# Reading an antibody interface with RsfS

How does an antibody grip a surface where acidic side chains, exposed backbone and oily rings lie side by side? Covering the oily parts also takes water away from their polar neighbours, which then need new partners. That is the problem posed by this site on the ribosomal silencing factor RsfS from Eubacteriales.

All structures and binding outcomes here are predictions from modelled interfaces, not measurements.

Target sequence: MTSLELAKEAAKILDSKKGIDIQAIGVREVTTLADYFVIAAGGSGTQVKALADEVEFQFKQLGISPNHIEGHRSNTWILLDYGNVVVHVFLKETRDFYDLERLWQDGEQIDLSSVLE

Starting antibody Fv: VH: EVQLLESGGGLVQPGGSLRLSCAASGFTFSNFVMSWVRQAPGKGLEWVSSIRESSGTTYYADSVKGRFTISRDNSKNTLYLQMNSLRAEDTAVYYCARLGNPYSLSPEGQPVWGQGTTVTVSS VL: QAVLTQPASLSASPGASASLTCTLRSGISVRRYAIYWYQQKPGSPPQYLLRYLSDYNKQQGSGVPSRFSGSKDASANAGILLISGLQSEDEADYYCMIEHRRNEVFGGGTKLTVL

Computed backbone of the complex, before any changes:
């Protein structure tokens, strides 16, 4: 499974659990840290955790384990690091405070219309 | 304790080759992007190369592209820099560094530098 | 044109504050970059001090005293390292860094002298 296919699969999973404002950003030309970031929001800390847990669960069924998971102590930002693909789930009302999207503004916005409902 | 220990520096003639090694300990090496940064005598810091944790995707400064090859062996917790076609301007202290990332809030992921190993390219 | 510009030297008295600047090239906005700061004493490797993107996304290096802090001056397009309560041990070279287009880019460094 390519990095792009994995990023799209993460977006599909997040959408199936009603993730808000789901984006995928190609960052290969901008940073050494990953090929794609997948970003979504949840409306509550409970939903943020549920979204992250579902991505982890579904990827485990594909034989894919994260390098690490962090940020979930407060459930305002959870990061799932799969190496070439990094999934970020934010609490919607605090998303702008972390300014993470500013780091990646020059990345390629990936068309998710084929995988989101 | 996180430690990075470089070795393999020395004196070499222009056009020669040298291989640097960096032994890592105290952290899960395979989880981190690793970098080489150099410092010429009396000069500032210059990034040389980076390598991703698992895919082996590599990045190079324009000044070394085509001459230097970064690699890693995650089973040995070791980072390498193969330097070919060496030039006088490659003379520097070479540092191994663990790359931090700006999206991590964890202190365990912060940048760490090695002691450095000296490379002198001279006739 | 250098991506990051730092003044070559700065002097300040013990107990005072020093404000070290790291100015980004025109066309590269400081608001879009995490600014990394490193301290280097003669004969030693660099040591990580802190990273600053915003007040909600910043990191103090392990063991780095709270008198070291980061900020940004958007009108000057600059990252700022503030060192308060200066001590003689703070005399060192200070480098800023950003990741720009997959390169780690360093400033030229500032030599801080504590008189």
């Amino acid at each position: 499974m390519t990095s792009l296919e994995l990023a799209k699969e993460a977006a599909k999973i997040l959408d199936s659990k009603k993730g808000i404002d789901i984006q995928a950003i190609g960052v290969r030309e901008v940073t050494t840290l990953a090929d794609y970031f997948v970003i979504a929001a949840g409306g509550s800390g409970t939903q943020v955790k549920a979204l992250a847990d579902e991505v982890e669960f579904q990827f485990k069924q594909l034989g894919i384990s994260p390098n690490h998971i962090e940020g979930h102590r407060s459930n305002t930002w959870i990061l799932l690091d799969y190496g070439n693909v990094v999934v970020h789930v934010f609490l919607k009302e605090t998303r702008d405070f972390y300014d993470l999207e500013r780091l990646w503004q020059d990345g390629e916005q990936i068309d998710l219309s084929s995988v989101l409902e | 304790e996180v430690q990075l220990l470089e070795s393999g520096g020395g004196l070499v003639q222009p056009g020669g080759s040298l291989r640097l090694s960096c032994a890592a300990s105290g952290f899960t090496f395979s989880n981190f992007v690793m970098s080489w940064v150099r410092q010429a005598p009396g000069k500032g810091l210059e990034w040389v190369s980076s390598i991703r944790e698992s895919s082996g995707t590599t990045y190079y400064a324009d000044s070394v592209k085509g001459r230097f090859t970064i690699s890693r062996d995650n089973s040995k917790n070791t980072l390498y820099l193969q330097m070919n076609s060496l030039r006088a301007e490659d003379t520097a202290v070479y540092y191994c560094a663990r790359l931090g990332n700006p999206y991590s809030l964890s202190p365990e992921g912060q940048p760490v530098w090695g002691q450095g190993t000296t490379v002198t390219v001279s006739s | 044109q250098a991506v990051l510009t730092q003044p070559a030297s700065l002097s300040a008295s013990p107990g005072a504050s020093a404000s070290l600047t790291c100015t980004l090239r025109s066309g590269i906005s400081v608001r879009r970059y995490a600014i990394y700061w490193y301290q280097q004493k003669p004969g030693s490797p660099p040591q990580y001090l802190l990273r600053y993107l915003s007040d909600y996304n910043k990191q103090q290096g392990s063991g780095v005293p709270s008198r070291f802090s980061g900020s940004k001056d958007a009108s000057a397009n600059a990252g700022i390292l503030l060192i308060s309560g200066l001590q003689s041990e703070d005399e060192a070279d200070y480098y800023c860094m950003i990741e720009h287009r997959r390169n780690e880019v360093f400033g030229g460094g500032t030599k801080l002298t504590v008189l």

H: and L: mark the antibody's heavy and light chains, and residues without a prefix belong to the target. Numbering is sequential along each chain. Each mutant is made from and compared with the reference, the best design so far.

## CDR-H2 and the loop around D35

Q: H:R52 forms a salt bridge with D35, hydrogen-bonds to N84 and the backbone of T32 and A34, and rests against L33 and A34. In what direction, if any, would H:R52->K move predicted binding?

A: Sharply downward. The mutant cannot be placed reliably on the target, so its contacts are unknown. Lysine keeps the charge, which suggests that the site depends on arginine's broad guanidinium group reaching several acceptors at once.

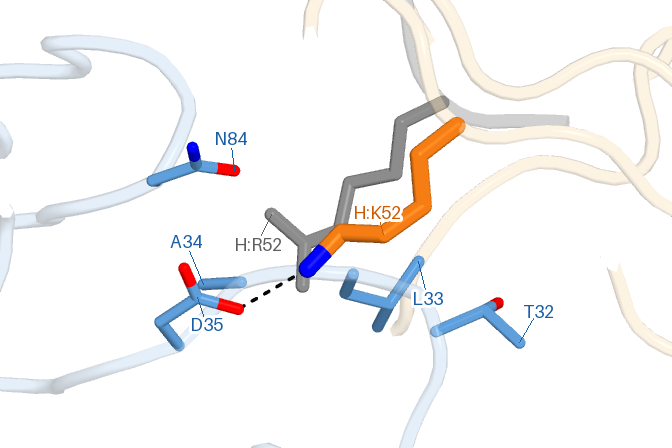
H:R52->K beside T32, L33, A34, D35 and N84, with the old side chain gray, the new one orange and target residues blue. These views use one predicted model apiece and draw its polar contacts as dashes; the discussion ignores those that don't recur across predictions.

## CDR-H3 and CDR-L2 across the strands and helices

Q: H:S106 only grazes E70, while L:L53 lies against D99 and L103. Does H:S106->D/L:L53->Q strengthen or weaken the modelled complex?

A: It strengthens it, and this mutant becomes the reference. H:D106 meets E70 and bonds to it through its own backbone, despite their like charges. L:Q53 keeps leucine's contacts and hydrogen-bonds to the side chain and backbone of D99, while L:S54 loses its bond to D99. The added bonds may explain the gain, but neither mutation can be credited alone.

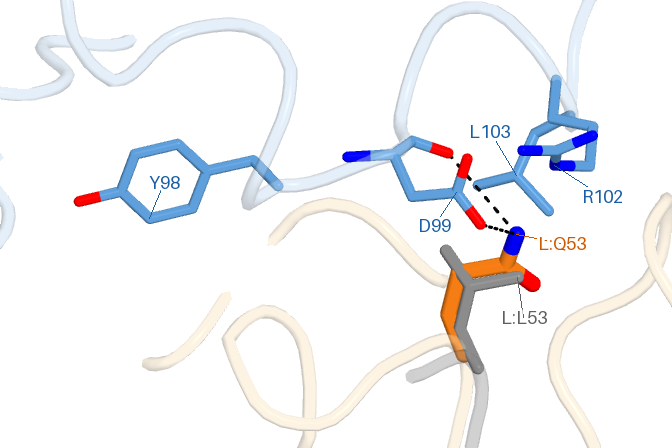
L:L53->Q beside target Y98, D99, R102 and L103.

Q: H:D106 now has that backbone bond but sits close to the negative charge of E70. Does H:D106->Y make the antibody bind better in the model?

A: No, predicted binding stays about the same, and aspartate remains. Tyrosine leans on E70 with neither the repulsion nor the bond, so the two changes may cancel.

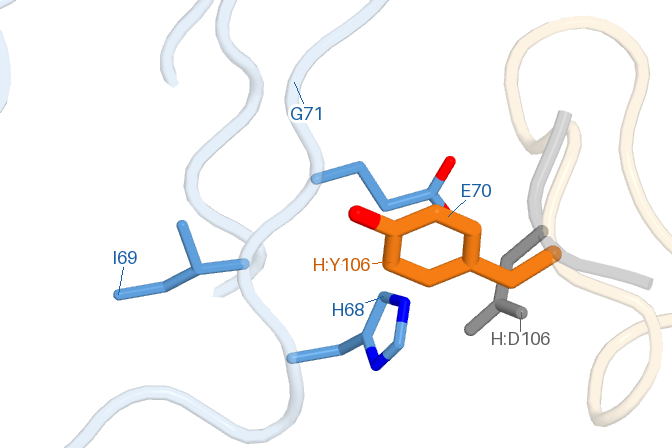
H:D106->Y beside target H68, I69, E70 and G71.

Q: H:Y103 nestles among L33, F37, W77, V86, H88 and W104. Which way, if at all, would H:Y103->K move computed binding?

A: Far downward. No trustworthy bound structure emerges. Lysine probably fails to fill the space left by the ring, and it brings a charge into a largely hydrophobic patch, where shedding water is costly.

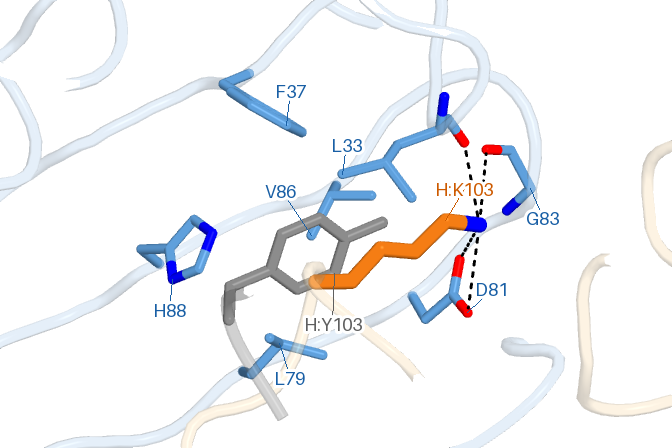
H:Y103->K among target L33, F37, L79, V86 and H88.

Q: L:Q53 hydrogen-bonds to D99 and touches L103. Does L:Q53->F strengthen or weaken the predicted complex?

A: It does neither, so glutamine stays. Phenylalanine lies against R102 and L103, and L:R31 gains a backbone bond to R102, whose charge is now close to that of L:K72. The bonds to D99 disappear, along with neighbouring contacts to F97 and Y98. New packing may roughly repay the lost polar contacts.

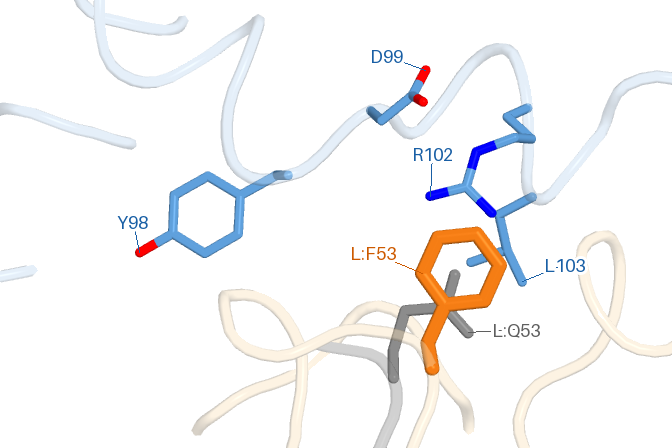
L:Q53->F beside target Y98, D99, R102 and L103.

Q: H:G109 makes no lasting contact with the target. Does H:G109->Y improve predicted binding?

A: Yes, it goes up, and the mutant becomes the reference. Tyrosine rests against H68 and hydrogen-bonds to it. The likely benefit is reach, since a large side chain extends the interface to a strand residue that glycine leaves untouched.

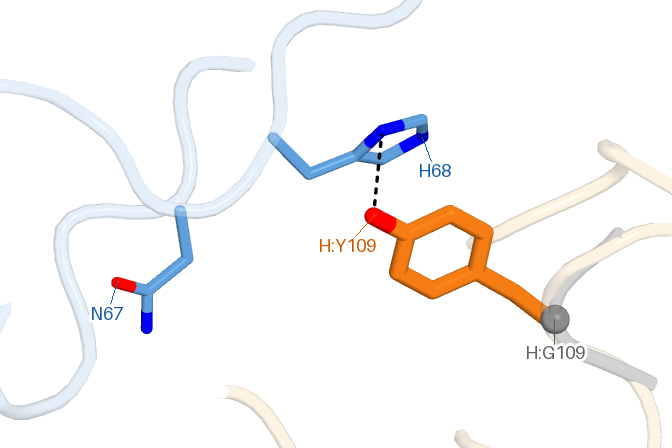
H:G109->Y beside target N67 and H68.

Q: L:N57 touches W77 and Y98 and hydrogen-bonds to the Y98 backbone. In what direction, if any, would L:N57->Y move modelled binding?

A: Downward, so asparagine stays. Tyrosine contacts W77 and L100 but gives up the backbone bond. H:Y103 also loses contact with W77, and L:Q53 loses part of its hold on D99. The larger ring seems to unsettle its neighbours.

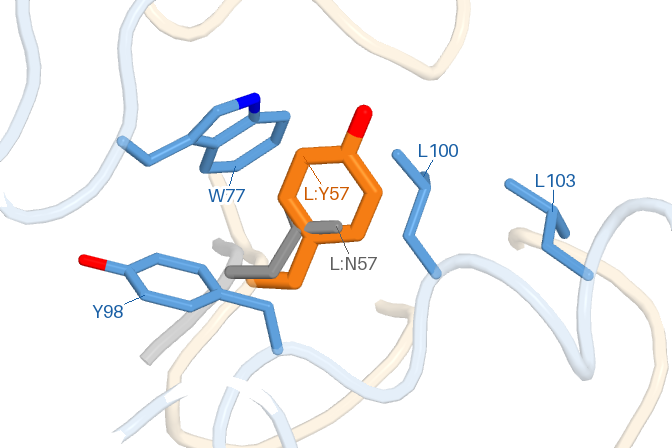
L:N57->Y beside target W77, Y98, L100 and L103.

## CDR-L3 and the loop from R28 to L33

Q: L:R102 runs along E29, V30 and T31, with a salt bridge to E29 and a backbone-to-backbone bond with V30. Does L:R102->N strengthen or weaken the computed complex?

A: It weakens it, and the reference is unchanged. Asparagine keeps the V30 and T31 contacts and bonds to the backbone of R28, E29, T31 and T32, but loses both the packing and the salt bridge with E29. It may be too short to lie along that residue. More hydrogen bonds need not help, because each replaces a bond to water.

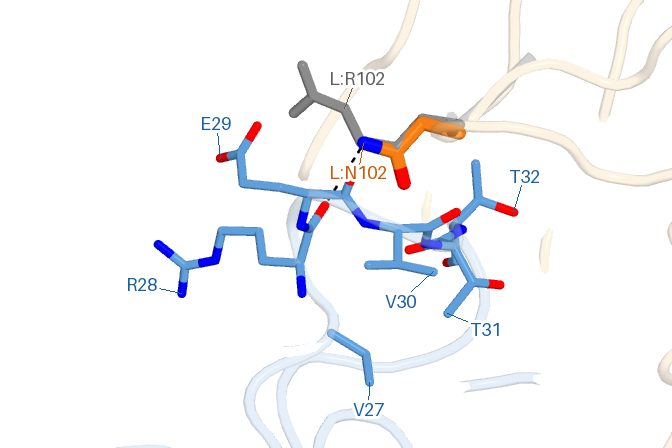
L:R102->N along the target stretch from V27 to T32.

Q: L:E104 just brushes T32. Is L:E104->Y expected to make the antibody bind better?

A: Yes, predicted binding rises, and this mutant takes over as the reference. Tyrosine hydrogen-bonds to T32, although H:Y103 loses contact with L79. The new bond probably helps, as may the removal of a negative charge facing an acidic target.

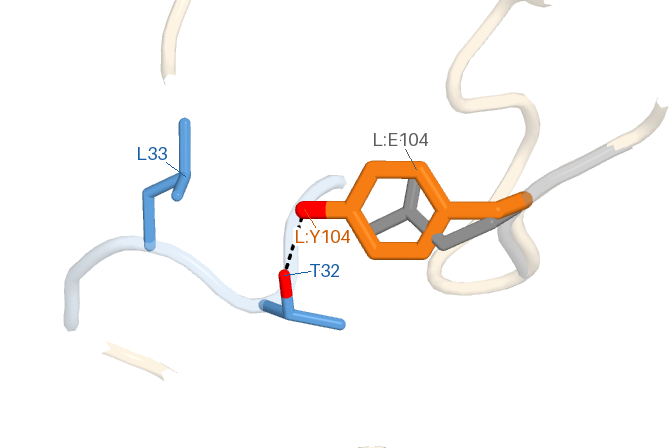
L:E104->Y beside target T32 and L33.

## Polar contacts at D99, E29 and E70

Q: L:Q53 bonds to D99 and touches L103, while L:R102 follows E29, V30 and T31 and pairs with the E29 charge. Which way, if at all, would L:Q53->F/L:R102->Q move predicted binding?

A: It stays put, and neither mutation is kept. L:F53 again trades D99 for target R102, which gains a bond from the L:R31 backbone, while CDR-L2 contacts with F97, R73 and W77 drop away. L:Q102 loses the salt bridge but keeps the packing and bonds to the R28 backbone. Both may be even trades, though a pair can hide opposing effects.

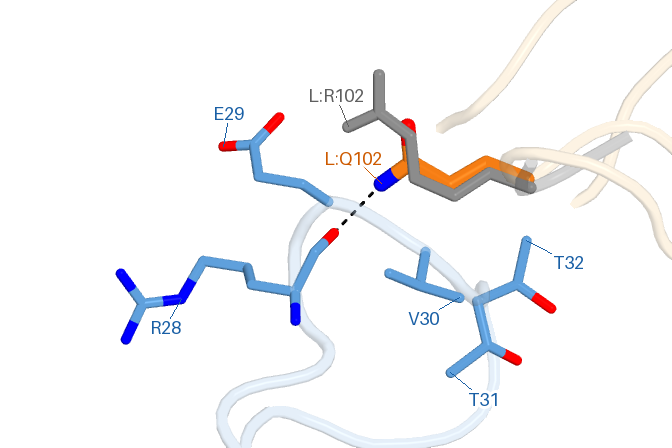
L:R102->Q beside target R28, E29, V30, T31 and T32.

Q: H:L105 touches H72 and bonds to E70 through its own backbone. Does H:L105->T strengthen or weaken the modelled complex?

A: Neither, so leucine remains. Threonine keeps both contacts and adds a side-chain bond to E70, while H:Y103 gains a backbone bond to H72 and contact with L79. The contacts do not explain why no gain follows.

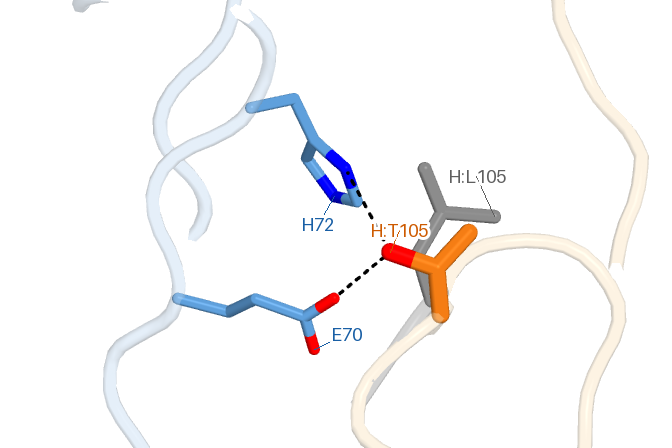
H:L105->T beside target E70 and H72.

Q: L:R102 still has its salt bridge to E29 and lies along E29, V30 and T31. Does L:R102->Q on its own improve computed binding?

A: No, it stays about the same, and arginine is retained. Glutamine preserves the packing and the V30 backbone bond, and adds a bond to the R28 backbone. The salt bridge therefore looks replaceable. Arginine and glutamine both lie against E29 while the shorter asparagine does not, which suggests that length matters more than charge.

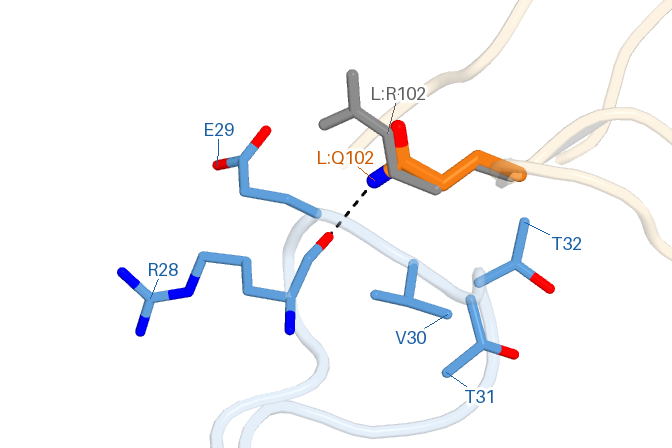
L:R102->Q along the target loop from R28 to T32.

Q: L:S54 hydrogen-bonds to the F97 backbone. In what direction, if any, would L:S54->R move predicted binding?

A: In neither direction, so serine stays. Arginine bonds to the D96 backbone and forms a salt bridge with D99, but L:Q53 loses its bonds to D99 and L:N57 its bond to Y98. The new contacts appear merely to replace existing ones.

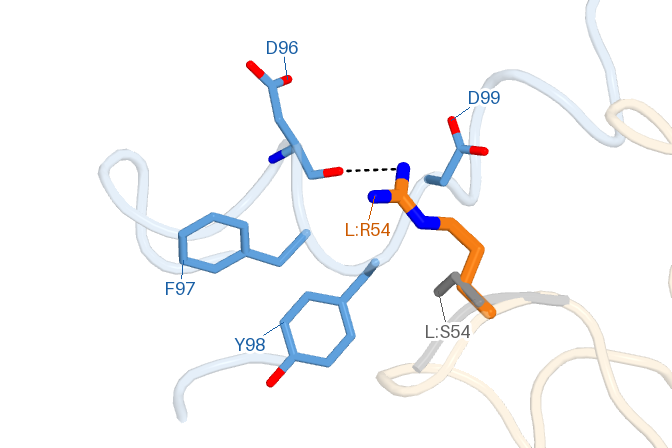
L:S54->R beside target D96, F97, Y98 and D99.

## CDR-H2 near D81

Q: H:E53 sits near the similarly charged D81. Does H:E53->G strengthen or weaken the predicted complex?

A: It strengthens it, and the mutant becomes the reference. Glycine has no stable target contact itself, but H:V33 now touches T32, H:S54 touches G83, and H:R52 gains a bond to the A34 backbone. L:Y56 loses contact with R73. Relief of repulsion, perhaps with added backbone freedom, likely lets the loop settle closer.

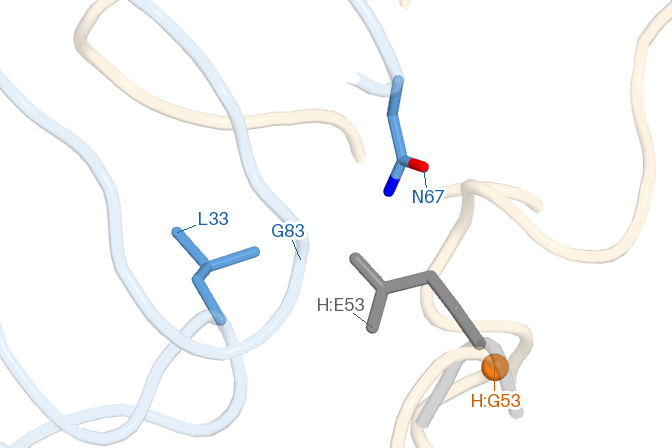
H:E53->G with target L33, N67 and G83.

## The whole interface

The best design overall carries H:E53->G/H:S106->D/H:G109->Y/L:L53->Q/L:E104->Y. Its interface is modelled with confidence, and it is predicted to bind far better than the starting antibody.

Final sequence: VH: EVQLLESGGGLVQPGGSLRLSCAASGFTFSNFVMSWVRQAPGKGLEWVSSIRGSSGTTYYADSVKGRFTISRDNSKNTLYLQMNSLRAEDTAVYYCARLGNPYSLDPEYQPVWGQGTTVTVSS VL: QAVLTQPASLSASPGASASLTCTLRSGISVRRYAIYWYQQKPGSPPQYLLRYQSDYNKQQGSGVPSRFSGSKDASANAGILLISGLQSEDEADYYCMIEHRRNYVFGGGTKLTVL

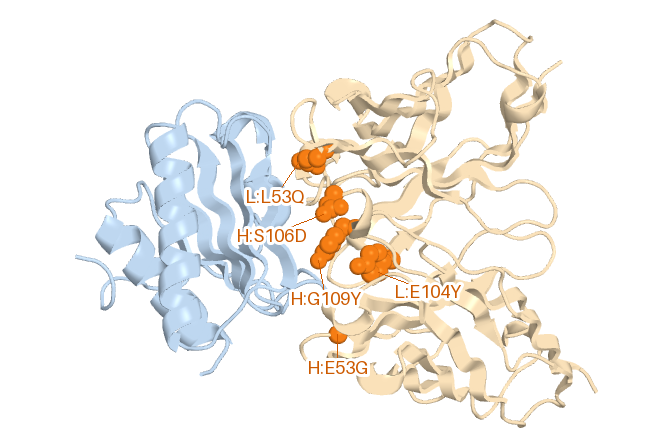
The final complex, with the target pale blue, the antibody pale orange and side chains that differ from the start as orange spheres.

What does RsfS want from a binder? The predictions favor two anchors: arginine at H:52, bonding to D35, N84 and nearby backbone, and tyrosine at H:103, in the hydrophobic patch around F37 and W77. Around them, they favor tyrosines at H:109 and L:104 that reach H68 and T32, glycine over glutamate at H:53, and a compact asparagine at L:57. At L:102 they favor a long polar side chain, with or without charge.

Aspartate at H:106 and glutamine at L:53 are favored as a pair, although tyrosine at the former or phenylalanine at the latter does about as well. Threonine at H:105 and arginine at L:54 are tolerated without predicted gain.

The predictions argue against lysine at either anchor, a bulky ring at L:57, a short amide at L:102 and an acid at H:53 facing D81.